User: The target is a 2-amino-4-hydroxy-6-hydroxymethyldihydropteridine pyrophosphokinase from unclassified Bacteroidota, possibly one domain of it: MPKKNQVFLLLGSNVHPRSGFIRKSFELIEQRLGKVLSASGLYESQPWGFEADTFFLNQVIQVQTGYSAIEVHELTRHIEMELGRAKAVGEGYSSRNIDIDLLYFNDEVVNFHDLVIPHPRLHLRKFTLMPLVEMASGFIHPVFKVNQLELLNQCEDQGKVWHYQMEQA

The starting design is a 69-residue minibinder: QKPWLYVKKKDAENLKAALGPEDVEILPGIPGYKEEDRVMVIAKKDLDLSKLTPEQRELVEKIIKENRQ

The two are predicted to dock like this:
Amino acid sequence: MPKKNQVFLLLGSNVHPRSGFIRKSFELIEQRLGKVLSASGLYESQPWGFEADTFFLNQVIQVQTGYSAIEVHELTRHIEMELGRAKAVGEGYSSRNIDIDLLYFNDEVVNFHDLVIPHPRLHLRKFTLMPLVEMASGFIHPVFKVNQLELLNQCEDQGKVWHYQMEQA
Amino acid sequence: QKPWLYVKKKDAENLKAALGPEDVEILPGIPGYKEEDRVMVIAKKDLDLSKLTPEQRELVEKIIKENRQ
């Protein structure tokens, strides 16, 4: 069989229209990387120390793909670039319209070039763990050897994260 | 492949001291998990062990061998 790799991706945006950028990235991932097998709802969170009106939306998706981890990394970066950044001058571009983070690739541990899998901070972030628990609570972190629910239960992140309901959705 | 290790705090400190803070990143592990506080060590580049003393090299190699995935 051709390889059928399982990839968990975190989609995120704090740039209006946040859900629109997440939806566009989802469509491009499905078109270019592979079939989305599962997806969490949207989760909203307030960034620490920033403007009160710049809340993030996040979604975790599970993708089945024939691409390698490096190829997935390159393809997701290309999608991020295609969907763009806030503008113009080269230094002040702190916000991408969409962030696409690789969380897991199969049960592999990767540290190659700038790619680190599992994502080295996912276990510290409720905005990542809450959607993971929704759609993949039993999935085992290949380094810590515990599932996502246990990671969330041990997580000390005090940030507020809640399930986001799209209006008239 | 650059090392990614989940090690005791003292082993992480020894790795950082031997290799230098620019070559490794130390990140929190699972908080309060087990009596032995463990942390992540992520190498930021391919490790050059040739510049270590024989004692440092032996220590670094032992830690990596015992904790590599």

How does it sit on the target?

Model: The structures and binding effects described here are predictions from a model, not experimental results. The binder's N-terminal loop hydrogen bonds to target N111 and H113. Its strands lay W4, Y6, L27, M40 and I42 against a largely nonpolar surface that includes target V116, P118, P120, V143 and F144, while E25 forms a salt bridge with target R121. The loop carrying I30 reaches toward target L151 and Q154.

Residues numbered above 100 are the target's, and all mutations are in the binder. Each candidate is compared with the reference, the best design so far.

User: The first candidate has K2Q and P31H, both in loops. K2 touches target N111, F112 and H113, and P31 rests on E156. What happens?

Model: The pair is predicted to be very harmful. The binder has no reliable placement, so new contacts cannot be read, and neither mutation can be singled out.

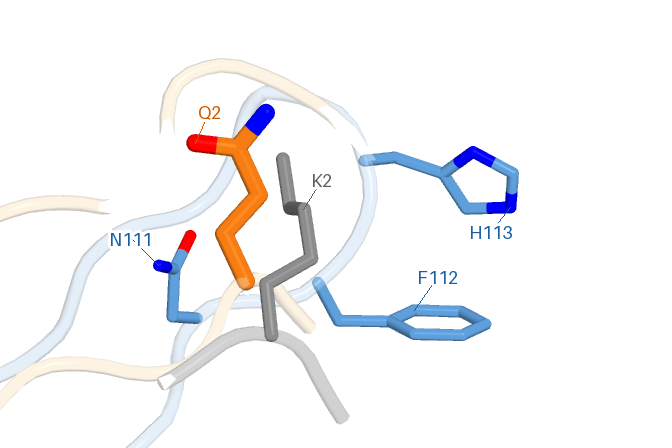
K2Q overlaid on the reference pose near target N111, F112 and H113, with the old side chain gray, the new one orange and target residues blue. Only one of the repeated predictions is pictured each time, with dashes for its possible hydrogen bonds; the text goes by what most predictions agree on, which may be fewer bonds.

User: What about E25D, G29A and Q69N? E25 pairs with R121, G29 grazes H123, L124 and F144, and the terminal Q69 touches V109.

Model: Together they are predicted to be severely harmful, leaving the pose uncertain. Aspartate keeps the charge but is one carbon shorter, so it may struggle to reach R121.

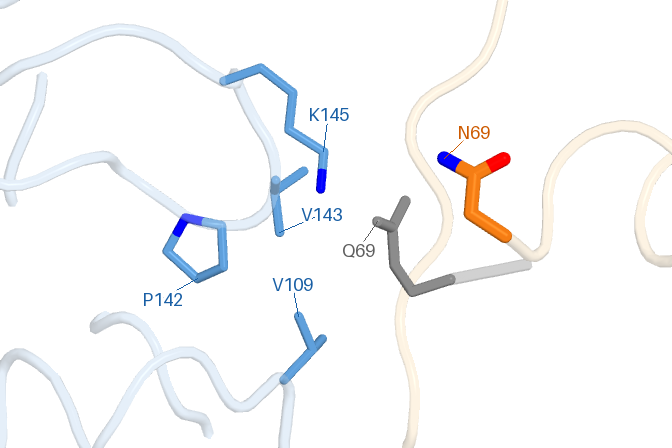
Q69N overlaid on the reference pose near target V109, P142, V143 and K145.

User: Next are I30L, A43S and D46N. I30 lies against F144, L151 and Q154, the backbone of A43 bonds to N111, and D46 has no consistent partner.

Model: This candidate is predicted to be harmful, though less drastically. No dependable pose emerges. Leucine branches differently and serine adds a hydroxyl, so either might disturb a close fit.

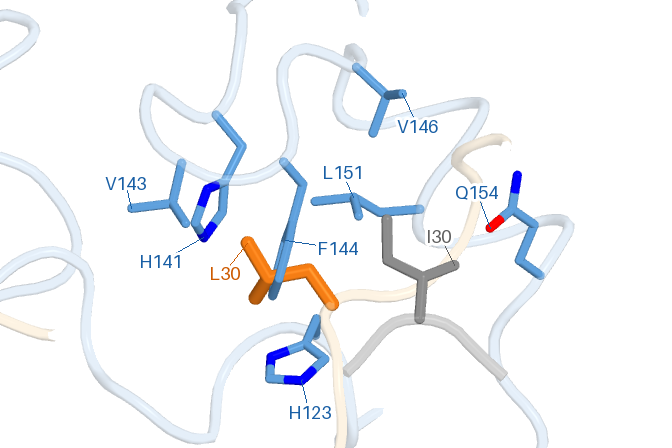
I30L overlaid on the reference pose among target residues including F144, L151 and Q154.

User: And K2N, E25Q and M40L? K2 contacts N111 through H113, E25 pairs with R121, and M40, on the third strand, covers P120, H123 and F144.

Model: The combination is predicted to be very harmful, with no clear binding mode. Glutamine cannot form a salt bridge, which is one plausible cause.

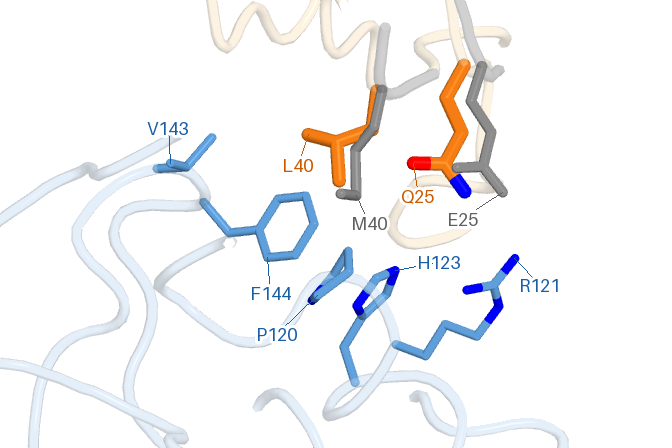
M40L and E25Q near target P120, R121, H123 and F144.

User: How do L27Y and A43L fare? L27, on the second strand, sits against P120 and R121, and A43 bonds to N111.

Model: They are predicted to be strongly harmful, and the binder's position is unresolved. Both add bulk, which could hold the strands away from the target.

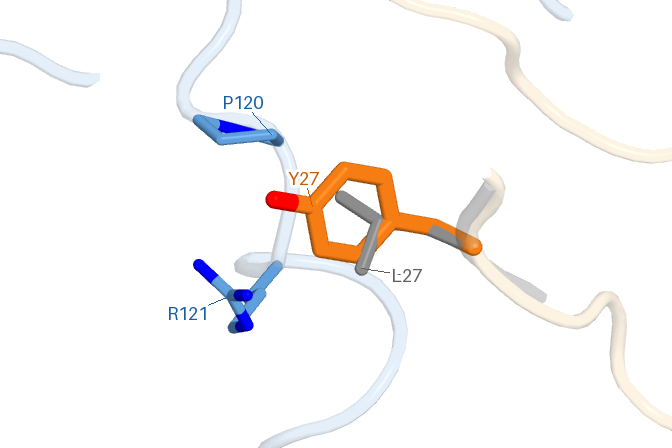
L27Y overlaid on the reference pose beside target P120 and R121.

User: Suppose I30L, at the contact with F144, L151 and Q154, comes with A43N, next to N111.

Model: That is predicted to be very harmful, without a trustworthy pose. Position 43 bonds through its backbone, so a larger side chain may simply get in the way, although I30L could also contribute.

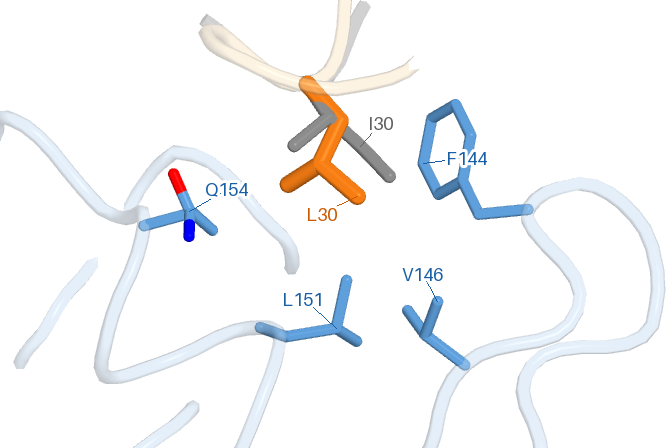
I30L near target F144, V146, L151 and Q154.

User: What if E25K replaces the partner of R121, and I30V shortens the side chain on F144 and L151?

Model: The change is predicted to be severely harmful. The pose is doubtful, but lysine would be expected to repel R121, and valine offers less nonpolar surface.

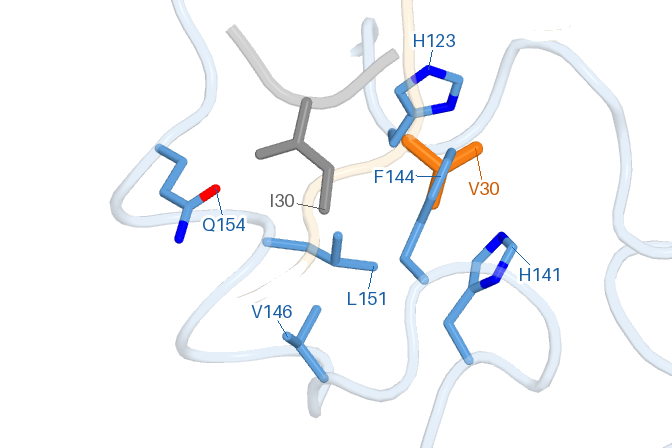
I30V overlaid on the reference pose among target residues including F144, L151 and Q154.

User: Now Y6F and E25L. Y6, on the first strand, leans on V143 and F144, and E25 meets R121.

Model: These are predicted to be very harmful, with no settled placement. Phenylalanine keeps the ring while leucine discards the charge, making E25L the likelier cause.

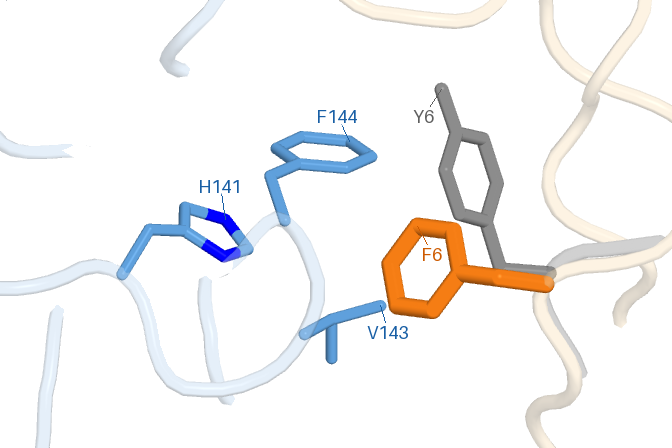
Y6F overlaid on the reference pose near target H141, V143 and F144.

User: And P31L with I42D? P31 touches E156, and I42, on the third strand, nestles against V116 and P120.

Model: This pairing is predicted to be strongly harmful and gives no credible pose. Burying aspartate against nonpolar residues would strip away its water without supplying a partner, a likely penalty.

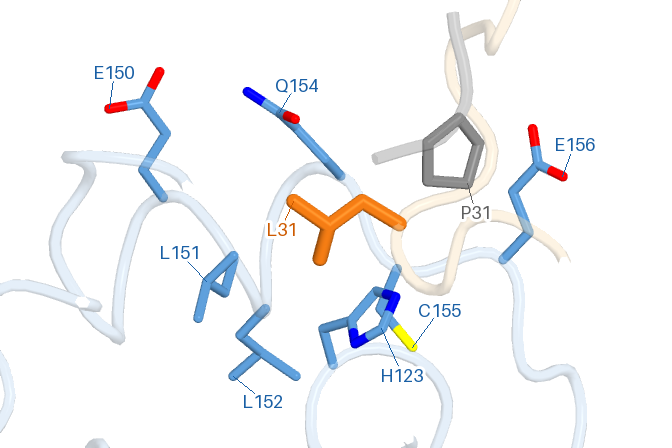
P31L overlaid on the reference pose near target residues including Q154 and E156.

User: What of E25D, L27M and I42F? Between them, the old residues contact V116, P120 and R121.

Model: The trio is predicted to be very harmful, and the docking is uncertain. L27M and I42F stay nonpolar, so shape may matter here, but the shortened acid could suffice as an explanation.

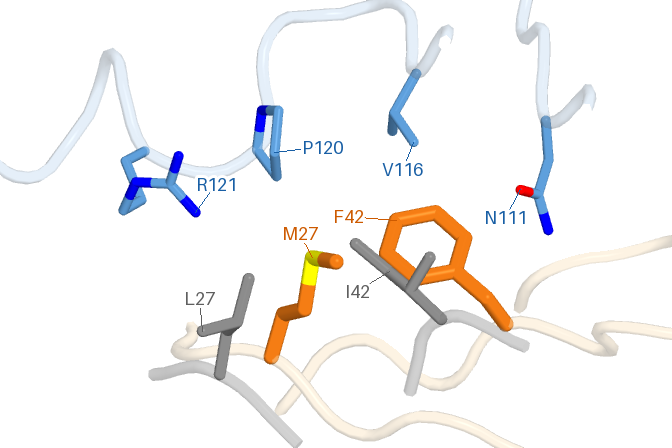
I42F and L27M near target N111, V116, P120 and R121.

User: Consider Q1S, Y6V and I42L. Q1 bonds to the N111 backbone, Y6 covers V143 and F144, and I42 touches V116 and P120.

Model: They are predicted to be severely harmful, with no firm pose. Valine would cover less than the tyrosine ring, and leucine may suit a strand less well than isoleucine.

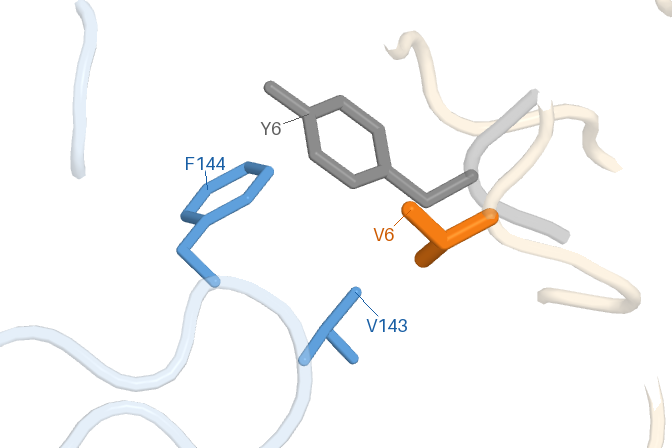
Y6V overlaid on the reference pose beside target V143 and F144.

User: How about K2R, P28D and A43H? K2 and A43 both bond to N111, while P28 bonds to H123 through its backbone and touches L124.

Model: The set is predicted to be very harmful, leaving no reliable arrangement. Aspartate would put a charge beside L124 and loosen the loop, while histidine may crowd N111.

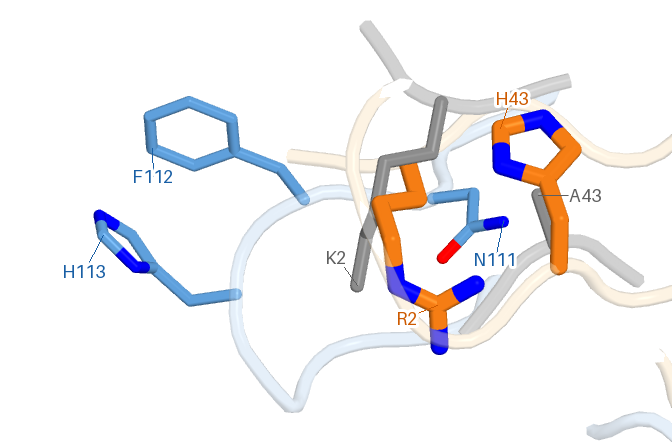
K2R and A43H overlaid on the reference pose near target N111, F112 and H113.

User: Next come K2N and A43G. K2 contacts N111, F112 and H113, and A43 makes its backbone bond to N111.

Model: This candidate is predicted to be helpful and becomes the reference. N2 and G43 keep the backbone bonds to N111, though N2 loses F112 and H113. Binder I30 gains H123 and gives up Q154. Glycine may ease a tight approach to N111, consistent with the larger replacements faring poorly, but K2N shares this result.

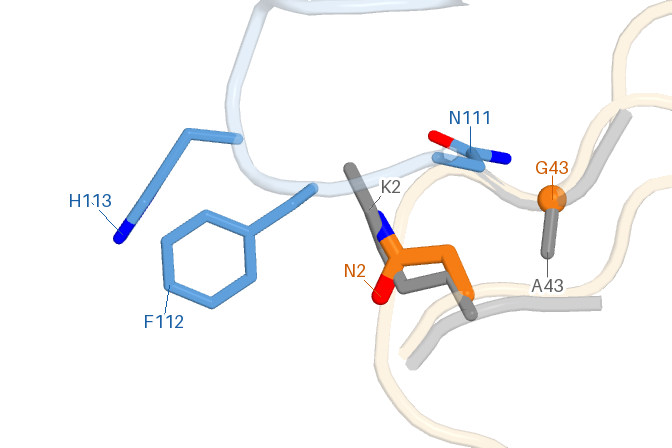
K2N and A43G near target N111, F112 and H113.

User: On that reference, what do Q1M and L27Y do? Q1 bonds to the N111 backbone, and L27 rests on P120 and R121.

Model: They are predicted to be strongly harmful, and the pose becomes unclear. Both candidates containing L27Y fare badly, hinting that the ring fits poorly, though methionine also removes a polar side chain.

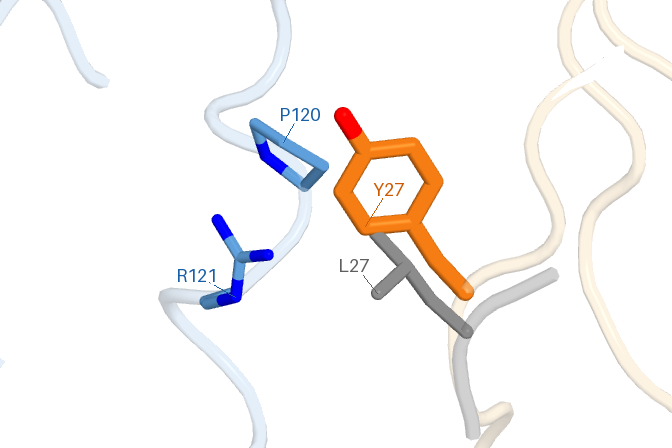
L27Y beside target P120 and R121.

User: And P31R with Y33K? P31 touches E156, and Y33, in the same loop, currently touches F144.

Model: The pair is predicted to be helpful, so both enter the reference. R31 forms a salt bridge with E156 and a backbone hydrogen bond to Q154. K33 makes no lasting contact, while binder I30 picks up V146 and Q154. The charge pairing could explain the gain, but Y33K may contribute.

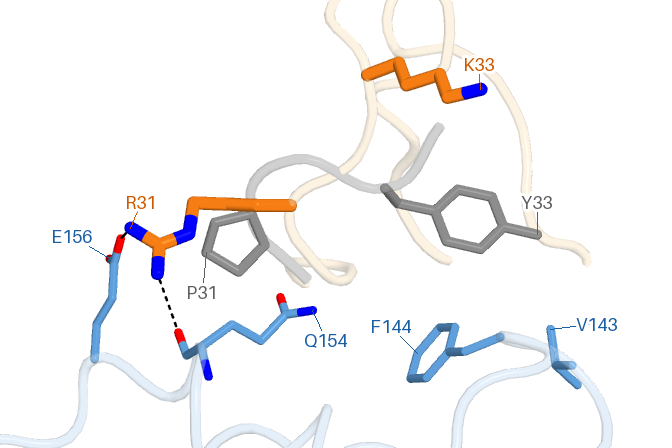
P31R and Y33K near target V143, F144, Q154 and E156.

User: What about two reversions, N2K and R31P, plus M40V? N2 holds N111, R31 engages Q154 and E156, and M40 covers P120, H123 and F144.

Model: These are predicted to be helpful and are carried forward. K2 regains F112 and H113, though without its backbone-to-backbone bond to N111. P31 rests on Q154 and E156, and V40 touches only F144. Binder W4 gains H141 and a hydrogen bond to the P118 backbone while losing V116, and I30 loses V146.

Valine suits strands, and its smaller size may let W4 settle, though its effect is not isolated. The salt bridge to E156 appears dispensable.

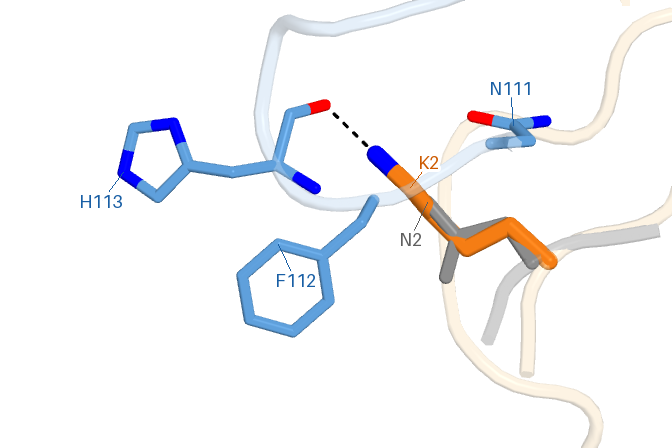
N2K near target N111, F112 and H113.

User: Now E25W and Q69E, where the old residues meet R121 and V109 respectively?

Model: Both together are predicted to be very harmful, with no convincing pose. Tryptophan probably cannot replace the charge pairing, and glutamate adds charge beside nonpolar V109.

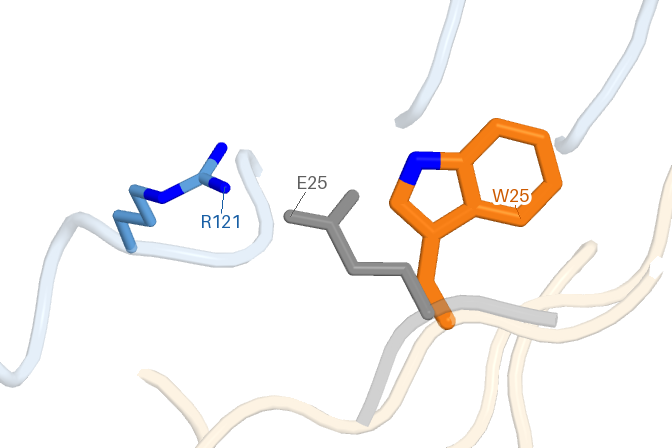
E25W overlaid on the reference pose beside target R121.

User: What happens with K2E and I42S? K2 lies along N111, F112 and H113, and I42 against V116 and P120.

Model: The result is predicted to be severely harmful. The binder shifts, and neither E2 nor S42 holds a target contact. Binder P3 loses its bond to N111, and W4 loses V109 and its bond to P118. Instead, L5 and Y6 meet N111, and Y6 touches V109. Reversing one charge and removing a nonpolar anchor plausibly lets the binder slide.

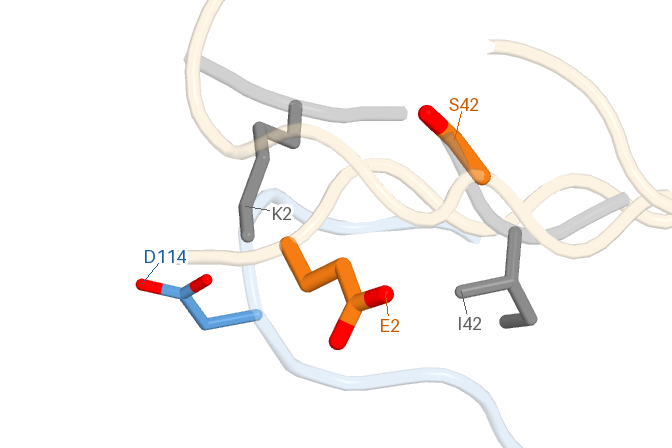
K2E and I42S near target D114, with the old binder overlaid on the new pose.

User: And Y6L, E25R and L27F? Y6 contacts V143 and F144, E25 pairs with R121, and L27 touches P120 and R121.

Model: This combination is predicted to be very harmful, with no dependable placement. Arginine would face another positive charge at R121, and the other mutations reshape two nonpolar contacts.

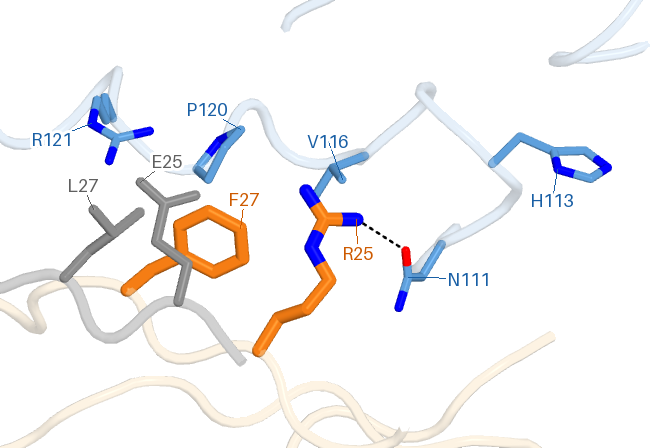
L27F and E25R near target residues including P120 and R121.

User: Which design is best overall?

Model: It is the reference made with N2K, R31P and M40V: QKPWLYVKKKDAENLKAALGPEDVEILPGIPGKKEEDRVVVIGKKDLDLSKLTPEQRELVEKIIKENRQ

It differs from the start by Y33K, M40V and A43G. It is predicted to be a large improvement, with a confidently modelled interface.

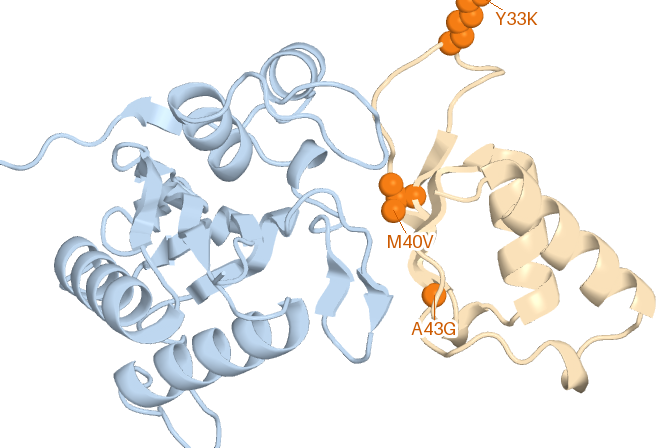
The final complex, with the target pale blue, the binder pale orange and side chains that differ from the start as orange spheres.

User: What does this target want from a binder?

Model: The predictions favor a closely fitted nonpolar face. Aromatic W4 and Y6 cover target V143 and F144, with W4 also bonding to P118. Aliphatic L27 and I42 meet P120, I30 and a compact V40 meet F144, and P28 sits by H123 and L124.

Around that face, they favor glutamate at 25 for R121, lysine at 2 along N111 through H113, and backbone bonds to N111 from P3 and a tiny residue at 43. Asparagine at 2 and arginine at 31 can also be accommodated, and position 33 needs no direct contact.

They argue against replacing E25 or I42, losing the ring at 6, or adding bulk at 27 or 43. Every candidate combines mutations, so these preferences for individual positions remain inferences.